Changing a minibinder against octopus profilin

Target, profilin from Octopus: MSWEDWGRCLKETQTGAIAANECGIYSLEGLPWYTSNKQLDSETVKELAKVFSDASVCSVMYRGSKYFKIQIDENMAKFKCSERGLVVGLGNGFILVAETDGPSNPLCNCVVALNHVLQALNNAQIGQ

Starting minibinder: SESPAERRRRLERNARRYLAPLMRAARSLLAAQGYGPDSPESRRALRKIRDFQTRENRKALAAQ

Computed backbone of the complex, before any changes:
């Protein structure tokens, strides 16, 4: 299984626009299934997942920096820390993570790429 | 410069090139969840993803 396939799906939109710098997919318990860079610890993954069930959460510690929630819906959350950005997607039994370190990797494209993957996976009922 | 027809063909190629990586990514997720590559669960899920992406490709081309 090639990690490049997850990279293709999250580092570019389906139309080829540049998206995430780094990305990953984890179980809800924090088990890394794929990471393009250093894996997150399980506590970080669980904190990201909690954002979708606890509306009082307005920030998360991510890779040693505090990221502030700027938008959330049913299954996607957006965060920022200065020019760095983070998009988190909640699937059935998994968490998608896409990060950008600046405007060369636009956060809006990270959202588009992640949303497309999440919709495809949810449509197929993967994670039951 | 790129003609309208050339742009349409480039967009179509990009959309079609996305399918195989998406299918392989989905297969890796299914394997991580304990499903064999030839299991009924994997076959059903991958068929649904192919159908979904085929519809998305048609929508993207129609928007151009």
């Amino acid at each position: 299984m090639s990690w490049e396939d997850w990279g293709r799906c999250l580092k570019e939109t389906q139309t080829g626009a540049i998206a995430a710098n780094e990305c990953g997919i984890y179980s809800l318990e924090g088990l890394p299934w794929y990471t393009s860079n250093k894996q997150l610890d399980s506590e970080t993954v669980k904190e990201l997942a909690k954002v979708f069930s606890d509306a009082s959460v307005c920030s998360v510690m991510y890779r040693g920096s505090k990221y502030f929630k700027i938008q959330i819906d049913e299954n996607m959350a957006k965060f920022k820390c200065s020019e760095r950005g983070l998009v988190v997607g909640l699937g059935n039994g998994f968490i998608l993570v896409a990060e950008t370190d600046g405007p060369s990797n636009p956060l809006c494209n990270c959202v588009v790429a992640l949303n497309h993957v999440l919709q495809a996976l949810n449509n197929a009922q993967i994670g039951q | 410069s790129e003609s309208p027809a050339e742009r349409r063909r480039r967009l179509e190629r990009n959309a079609r090139r996305y399918l195989a990586p998406l299918m392989r990514a989905a297969r890796s997720l299914l394997a991580a969840q304990g499903y064999g590559p030839d299991s009924p669960e994997s076959r059903r899920a991958l068929r649904k993803i192919r159908d979904f992406q085929t519809r998305e490709n048609r929508k993207a081309l129609a928007a151009q």

Nothing here was measured: every structure and every effect on binding is a computed prediction.

Round 1. The starting design, as first incumbent, received A45→E in helix 2, where the alanine had rested against the target's I126. Predicted binding after this change was sharply reduced, and the incumbent stayed. The complex could not be modelled with confidence, so there were no new contacts to interpret. Plausibly, a longer, charged side chain fitted poorly beside a hydrophobic isoleucine.

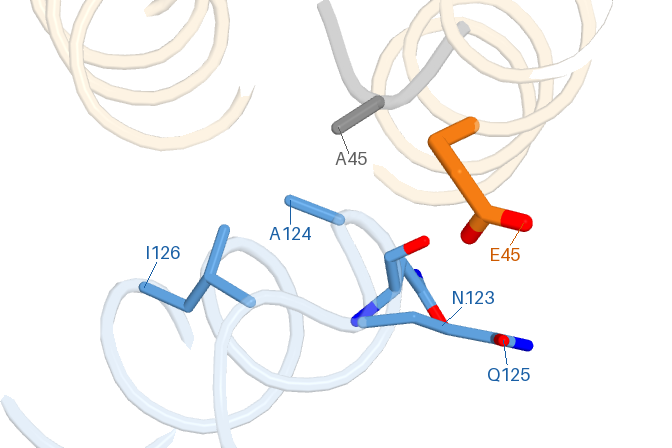
The binder's A45→E change, with the old side chain in gray, the new one in orange, and target residues N123, A124, Q125 and I126 in blue. The close-ups each come from a single predicted structure, whose polar contacts are dashed; the text counts only contacts that most of the models share.

Round 2. R24→H and K48→L came together. In helix 1, R24 had formed a salt bridge with the target's D5; in helix 2, K48 had touched target A124 and hydrogen-bonded to Q125. In summary, the pair was a large predicted setback and was dropped. H24 met the target's M1, while L48 lay against target N123 and A124, its backbone bonding to N123. Losing the salt bridge, the Q125 bond or both may have been responsible.

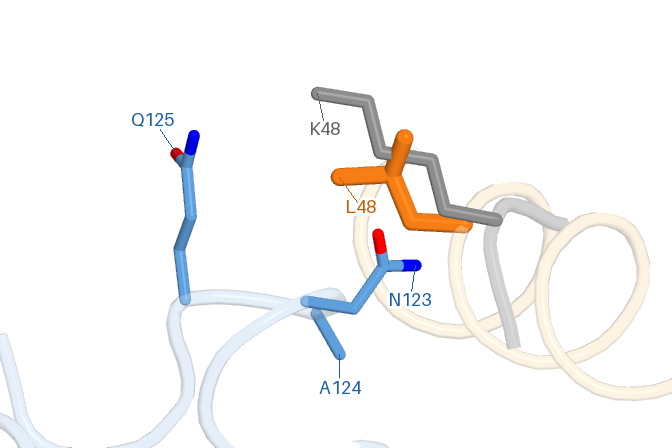
The binder's K48→L change beside target N123, A124 and Q125.

Round 3. A25→G removed a helix 1 methyl group that had sat against the target's D5 and W6. The binder bearing it was predicted to stick about as well as the incumbent, which was retained. Glycine only grazed W6, suggesting that the methyl contacts contributed little.

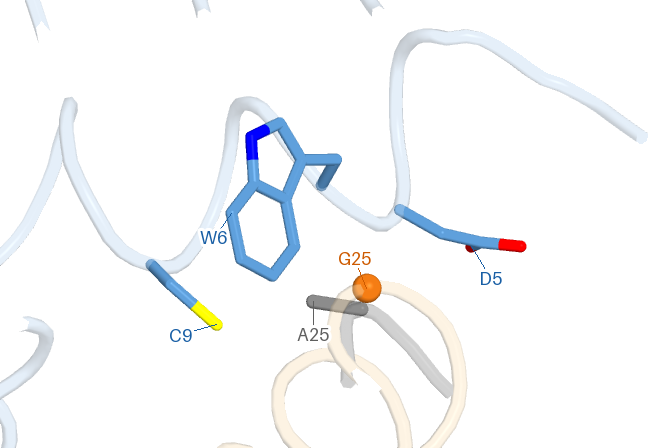
The binder's A25→G change near target D5, W6 and C9.

Round 4. A15→V in helix 1 was paired with I49→V in helix 2. A15 had scarcely reached the target's Q14, and I49 had leaned on its A124. Predicted binding after these changes was greatly improved, and both entered the incumbent. V15 packed against target T15, and the binder's N14 gained contact with target G16. V49 only brushed target A120, A124 and I126, and the binder's F52 left target H116. Better packing on the target's loop or less crowding under helix 2 could explain the gain, but the two were not separated.

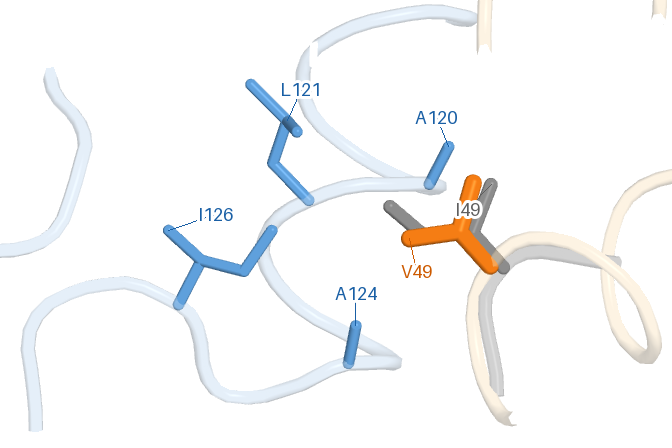
The binder's I49→V change among target A120, L121, A124 and I126.

Round 5. A32→L and Q33→W enlarged neighbours at the end of helix 1. Both had touched the target's W33, and Q33 had hydrogen-bonded to the target backbone at N92 and G127. The pair amounted to a predicted setback and was not kept. L32 added contact with target W3, and the new tryptophan lay against target F94 and G127. The added hydrophobic contact perhaps failed to repay the lost hydrogen bonds.

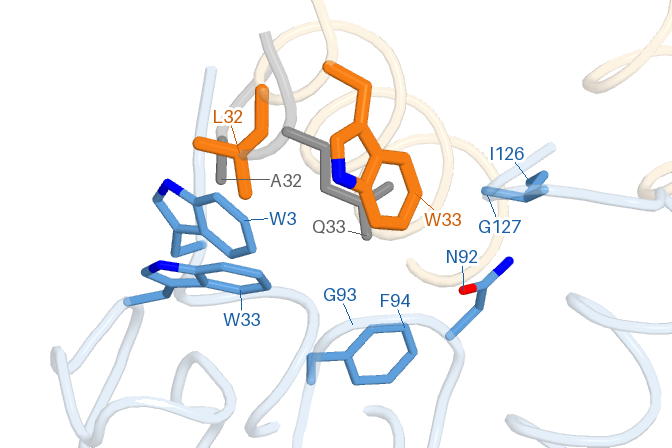
The binder's A32→L and Q33→W changes with target W3, W33, N92, F94 and G127.

Round 6. Y18→W was combined with A25→G in helix 1. Y18 had nestled among the target's R8, C9, Q14 and H116, and A25 against its D5 and W6. This binder was predicted to stick far worse than the incumbent and was discarded. W18 lay along target C9, E12, T13 and Q14, bonding to the Q14 backbone but leaving R8 and H116, while the G25 backbone bonded to target W6. The binder's N14 lost its hold on target T15 and G16. Since A25→G alone had been neutral earlier, the bulkier ring was the likelier cause.

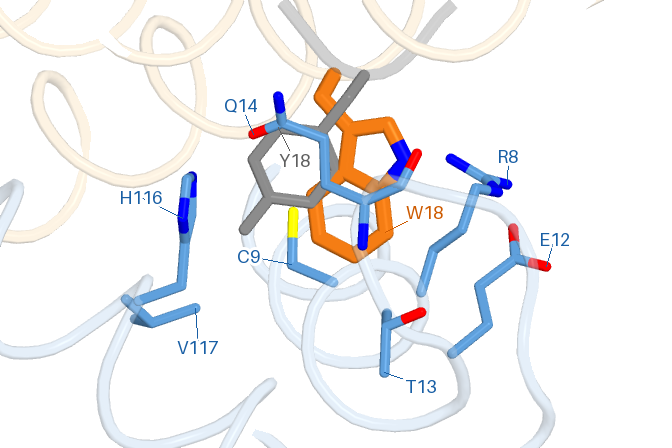
The binder's Y18→W change with target R8, C9, E12, T13, Q14 and H116.

Round 7. R16→E reversed the charge of a helix 1 residue that had no lasting contact with the target. Predicted binding afterwards was essentially unchanged, and the incumbent stood. Glutamate found no steady partner either, which probably explains why its charge mattered so little.

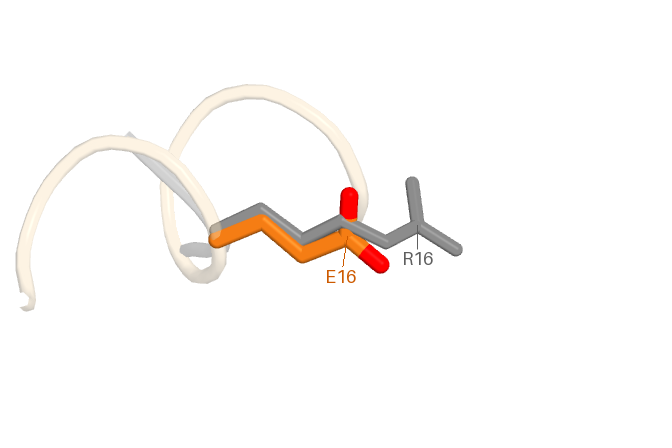
The binder's R16→E change, with no target residue near enough to be drawn.

Round 8. Y18→S removed the ring that had contacted the target's R8, C9, Q14 and H116. The computed result was a large setback, so tyrosine stayed. Serine kept only Q14, and the binder's S28 and K48 lost their hydrogen bonds to target W6 and Q125. Together with round 6, this suggested that the site suited tyrosine's particular size and shape, which spanned two separate stretches of the target chain.

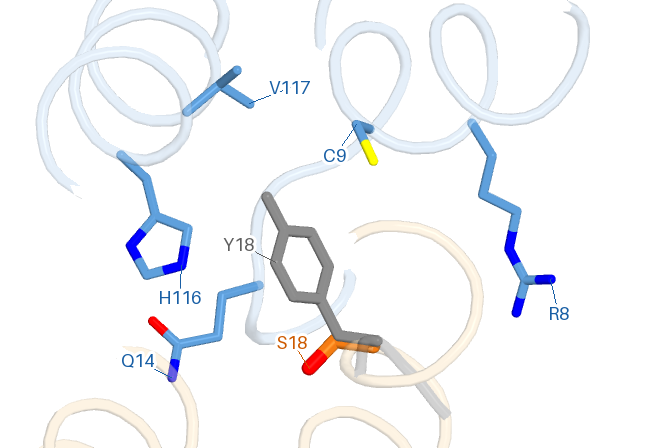
The binder's Y18→S change with target R8, C9, Q14 and H116.

Round 9. F52→M put a flexible chain in place of a helix 2 ring that had lain on the target's Q119, A120 and N123. The binder bearing it was expected to stick about as well as the incumbent and was not adopted. M52 kept only Q119. In helix 1, V15 and Y18 gained hydrogen bonds to the target backbone at Q14 and C9, while contacts with target R8 and G16 were lost. Gains and losses may have cancelled.

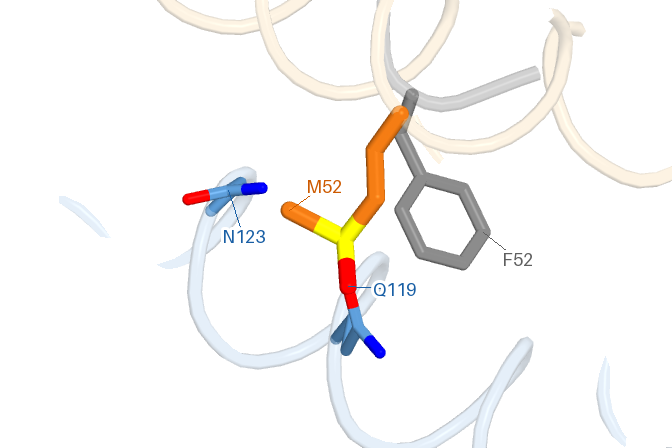
The binder's F52→M change near target Q119 and N123, with the old binder laid onto the new pose.

Round 10. A25→L came with V49→A. A25 had contacted the target's D5 and W6, while V49 had skimmed its A120, A124 and I126. Modelled binding after the pair was reduced, and neither was kept. L25 packed only on W6, A49 hardly reached A124, and the binder's P21 lost target D5. Leucine may have wedged helix 1 away, or alanine may have been too small to support helix 2.

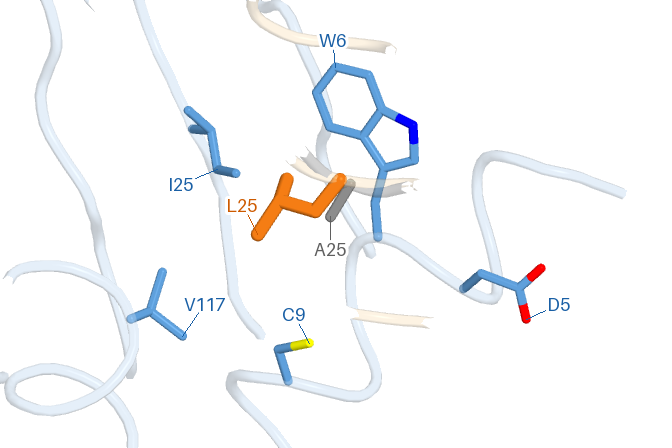
The binder's A25→L change with target D5, W6, C9, I25 and V117.

Round 11. K48→R exchanged one positive side chain for another where lysine had touched the target's A124 and hydrogen-bonded to Q125. In summary, the prediction was neutral, and lysine remained. Arginine made the same contacts, so either long, hydrogen-donating side chain appeared to serve.

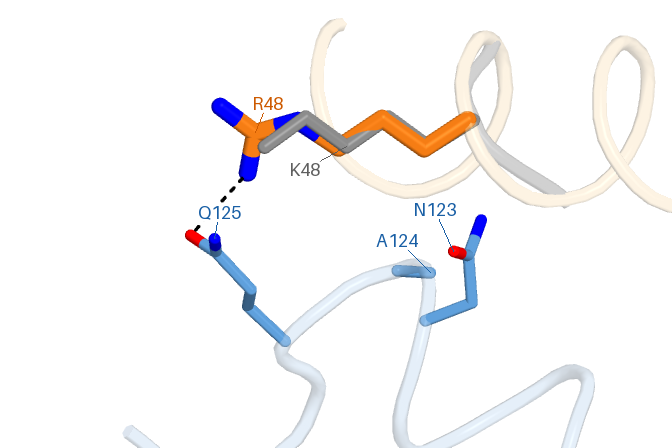
The binder's K48→R change beside target N123, A124 and Q125.

Round 12. Q53→F replaced a helix 2 amide that had hydrogen-bonded to the target's Q14 and H116. This binder was predicted to hold far less well than the incumbent and was set aside. Phenylalanine lay against H116 but could form neither bond. The binder's Y18 also lost target H116, and N14 lost its bond to the target's T15 backbone. The ring probably both removed a polar link and disturbed its neighbours.

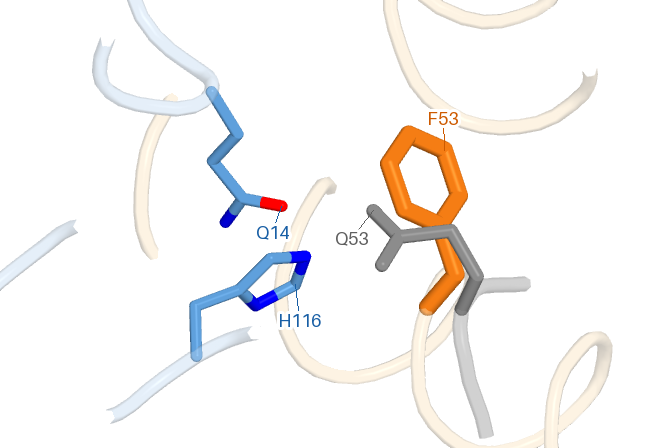
The binder's Q53→F change with target Q14 and H116.

Round 13. S28→N in helix 1 accompanied A45→N in helix 2. S28 had hydrogen-bonded to the target's W6, and A45 had touched its I126. Predicted binding after these changes fell, leaving the incumbent in place. N28 lost the bond and only grazed target S2 and W6, while N45 still met I126. The missing bond could account for this, as could a larger polar group beside I126, echoing round 1.

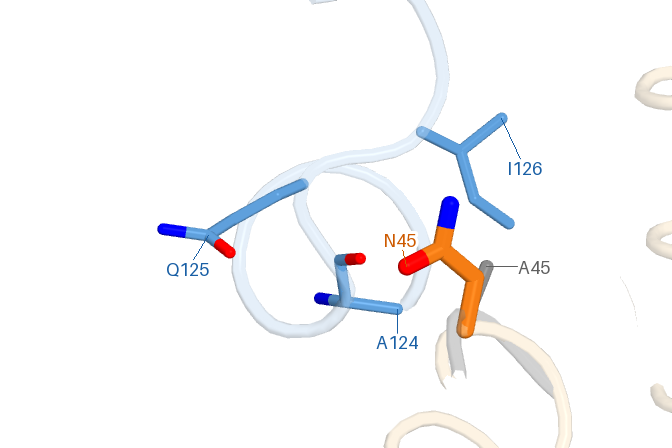
The binder's A45→N change near target A124, Q125 and I126.

Round 14. F52→N placed a small amide where the ring had covered the target's Q119, A120 and N123. This was a predicted improvement and became the incumbent. N52 touched only Q119, and the binder shifted on the target. Its V15 gained packing and a backbone-to-backbone hydrogen bond with target Q14, and Y18 bonded to the target's C9 backbone, though some contacts with target D5, R8 and G16 went. Methionine had brought similar bonds without a gain, so a short polar residue may simply have suited the neighbouring target amides better.

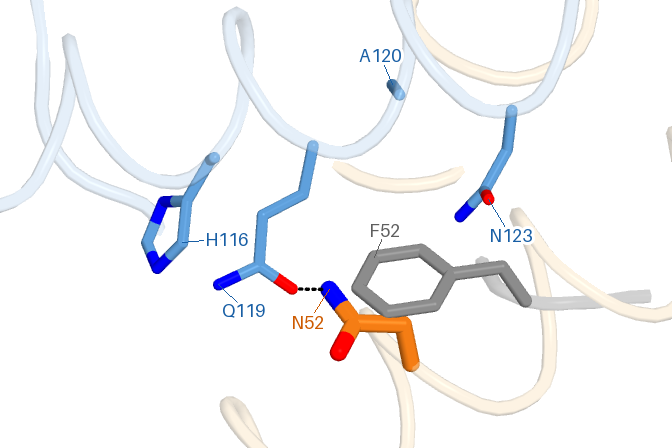
The binder's F52→N change with target H116, Q119, A120 and N123.

Round 15. L11→M in helix 1 was joined by N57→P in helix 2. L11 had rested on the target's T15, and N57 had just reached its Q14. The binder bearing both was predicted to stick far worse than the incumbent and was dropped. M11 kept T15, and P57 met target V112. The binder's E56 lost target Q14 and H116, while R58 and A60 found new target partners among Q71, D73 and N75. Proline lacks the backbone NH that a helix needs, so it may have distorted helix 2, although it was not tested alone.

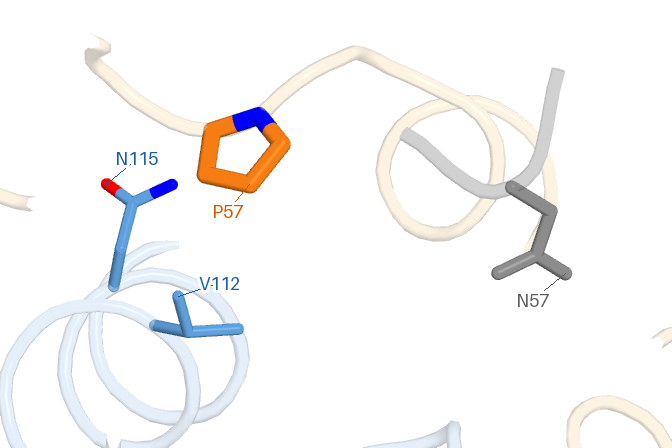
The binder's N57→P change near target V112 and N115, with the old binder laid onto the new pose.

Round 16. R16→E returned alongside P21→I in helix 1. R16 still had no steady partner, and P21 had been touching the target's C9. Predicted binding after the pair improved, and both were carried forward. I21 covered target D5, R8 and C9, while E16 stayed free. Elsewhere, the binder's N52 eased off target Q119, and R17 approached the like-charged target R8. Given the neutral round 7, isoleucine probably supplied the gain, through broader packing or a more regular helix.

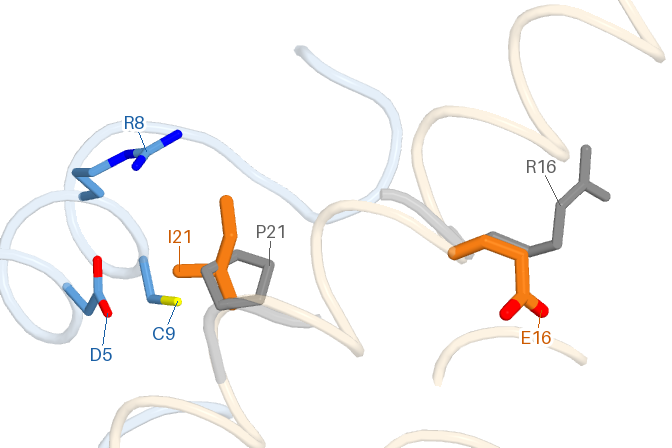
The binder's P21→I and R16→E changes, with target D5, R8 and C9.

Round 17. V15→A was paired with D51→T in helix 2. V15 had packed against the target's Q14 and shared a backbone hydrogen bond with it; D51 had no lasting contact. Overall, the pair was computed to be neutral and was not adopted. A15 lost the packing but kept the bond, which needs no particular side chain, and T51 stayed free. New contacts from the binder's Y18 to target H116 and from N57 to target Q14 may have compensated.

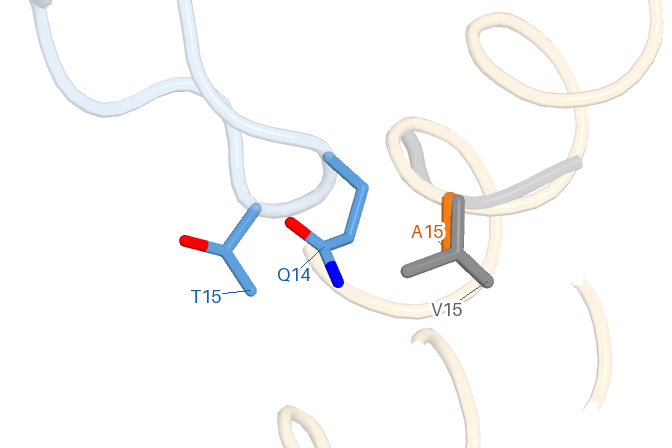
The binder's V15→A change beside target Q14 and T15.

Round 18. A25→G was tried on the current incumbent, where alanine again lay against the target's D5 and W6. This binder was predicted to stick about equally well, and alanine stayed. The glycine backbone hydrogen-bonded to W6, while the binder's L29 lost contact with that ring. As in round 3, the methyl group seemed dispensable.

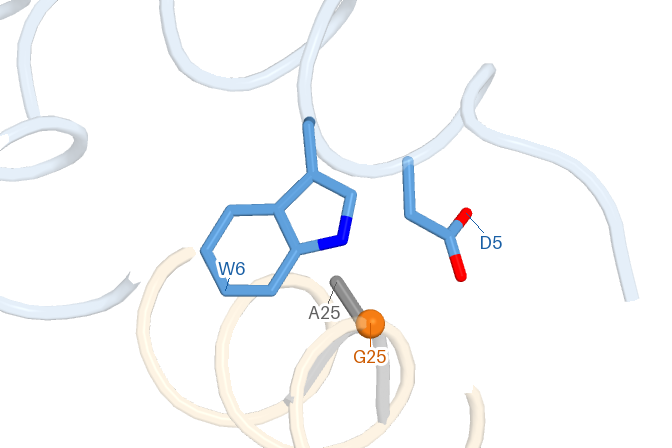
The binder's A25→G change near target D5 and W6.

Round 19. N52→D introduced a negative charge where asparagine had only brushed the target's Q119. Predicted binding afterwards was about the same, so asparagine remained. D52 hydrogen-bonded to target N123, a gain perhaps offset by the cost of drawing a charged group partly out of water.

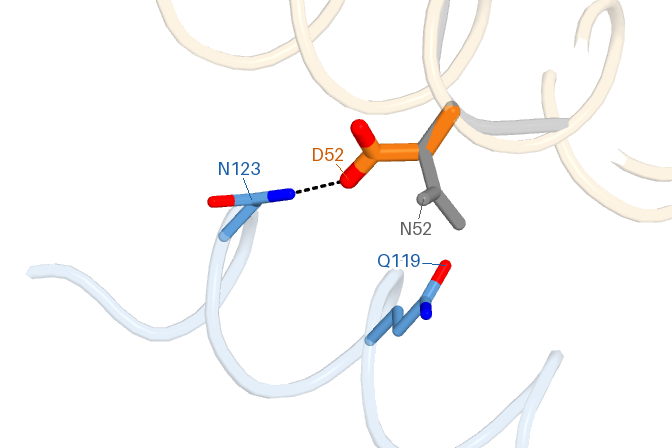
The binder's N52→D change with target Q119 and N123.

The best design overall came from round 16 and carried A15→V, R16→E, P21→I, I49→V and F52→N. It was predicted to bind far better than the start, with a confidently modelled interface.

Final sequence: SESPAERRRRLERNVERYLAILMRAARSLLAAQGYGPDSPESRRALRKVRDNQTRENRKALAAQ

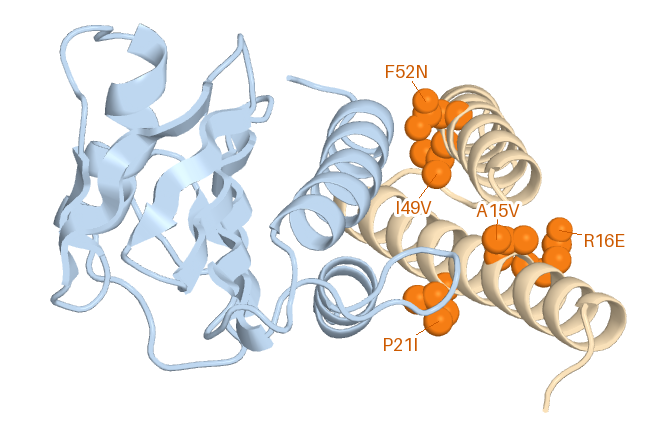
The whole final complex, with the target in pale blue, the binder in pale orange, and side chains that differ from the start as orange spheres.

Against this profilin, the predictions favored a binder whose helix 1 carried most of the interface. They favored tyrosine at 18, reaching target C9, Q14 and H116, and probably isoleucine over proline at 21, against target D5, R8 and C9. Position 25, beside target W6, accepted small residues, either alanine or glycine. In the final model, the binder's N14 and V15 hydrogen-bonded to the target's loop backbone, R24 paired with target D5, and Q33 bonded to the target backbone near its C terminus. The binder's L22, L29 and L30 covered hydrophobic target residues including W6, A120, A124 and I126, though these leucines were never varied.

On helix 2, the predictions favored alanine at 45, lysine or arginine at 48, a short polar residue at 52 and glutamine at 53. Valine at 49 was favored together with valine at 15, which later appeared dispensable. They argued most directly against glutamate at 45, serine at 18 and phenylalanine at 53. From paired changes, and so less certainly, they also disfavored tryptophan at 18, bulk at 25, proline at 57, and giving up the polar contacts at 24, 28, 33 or 48.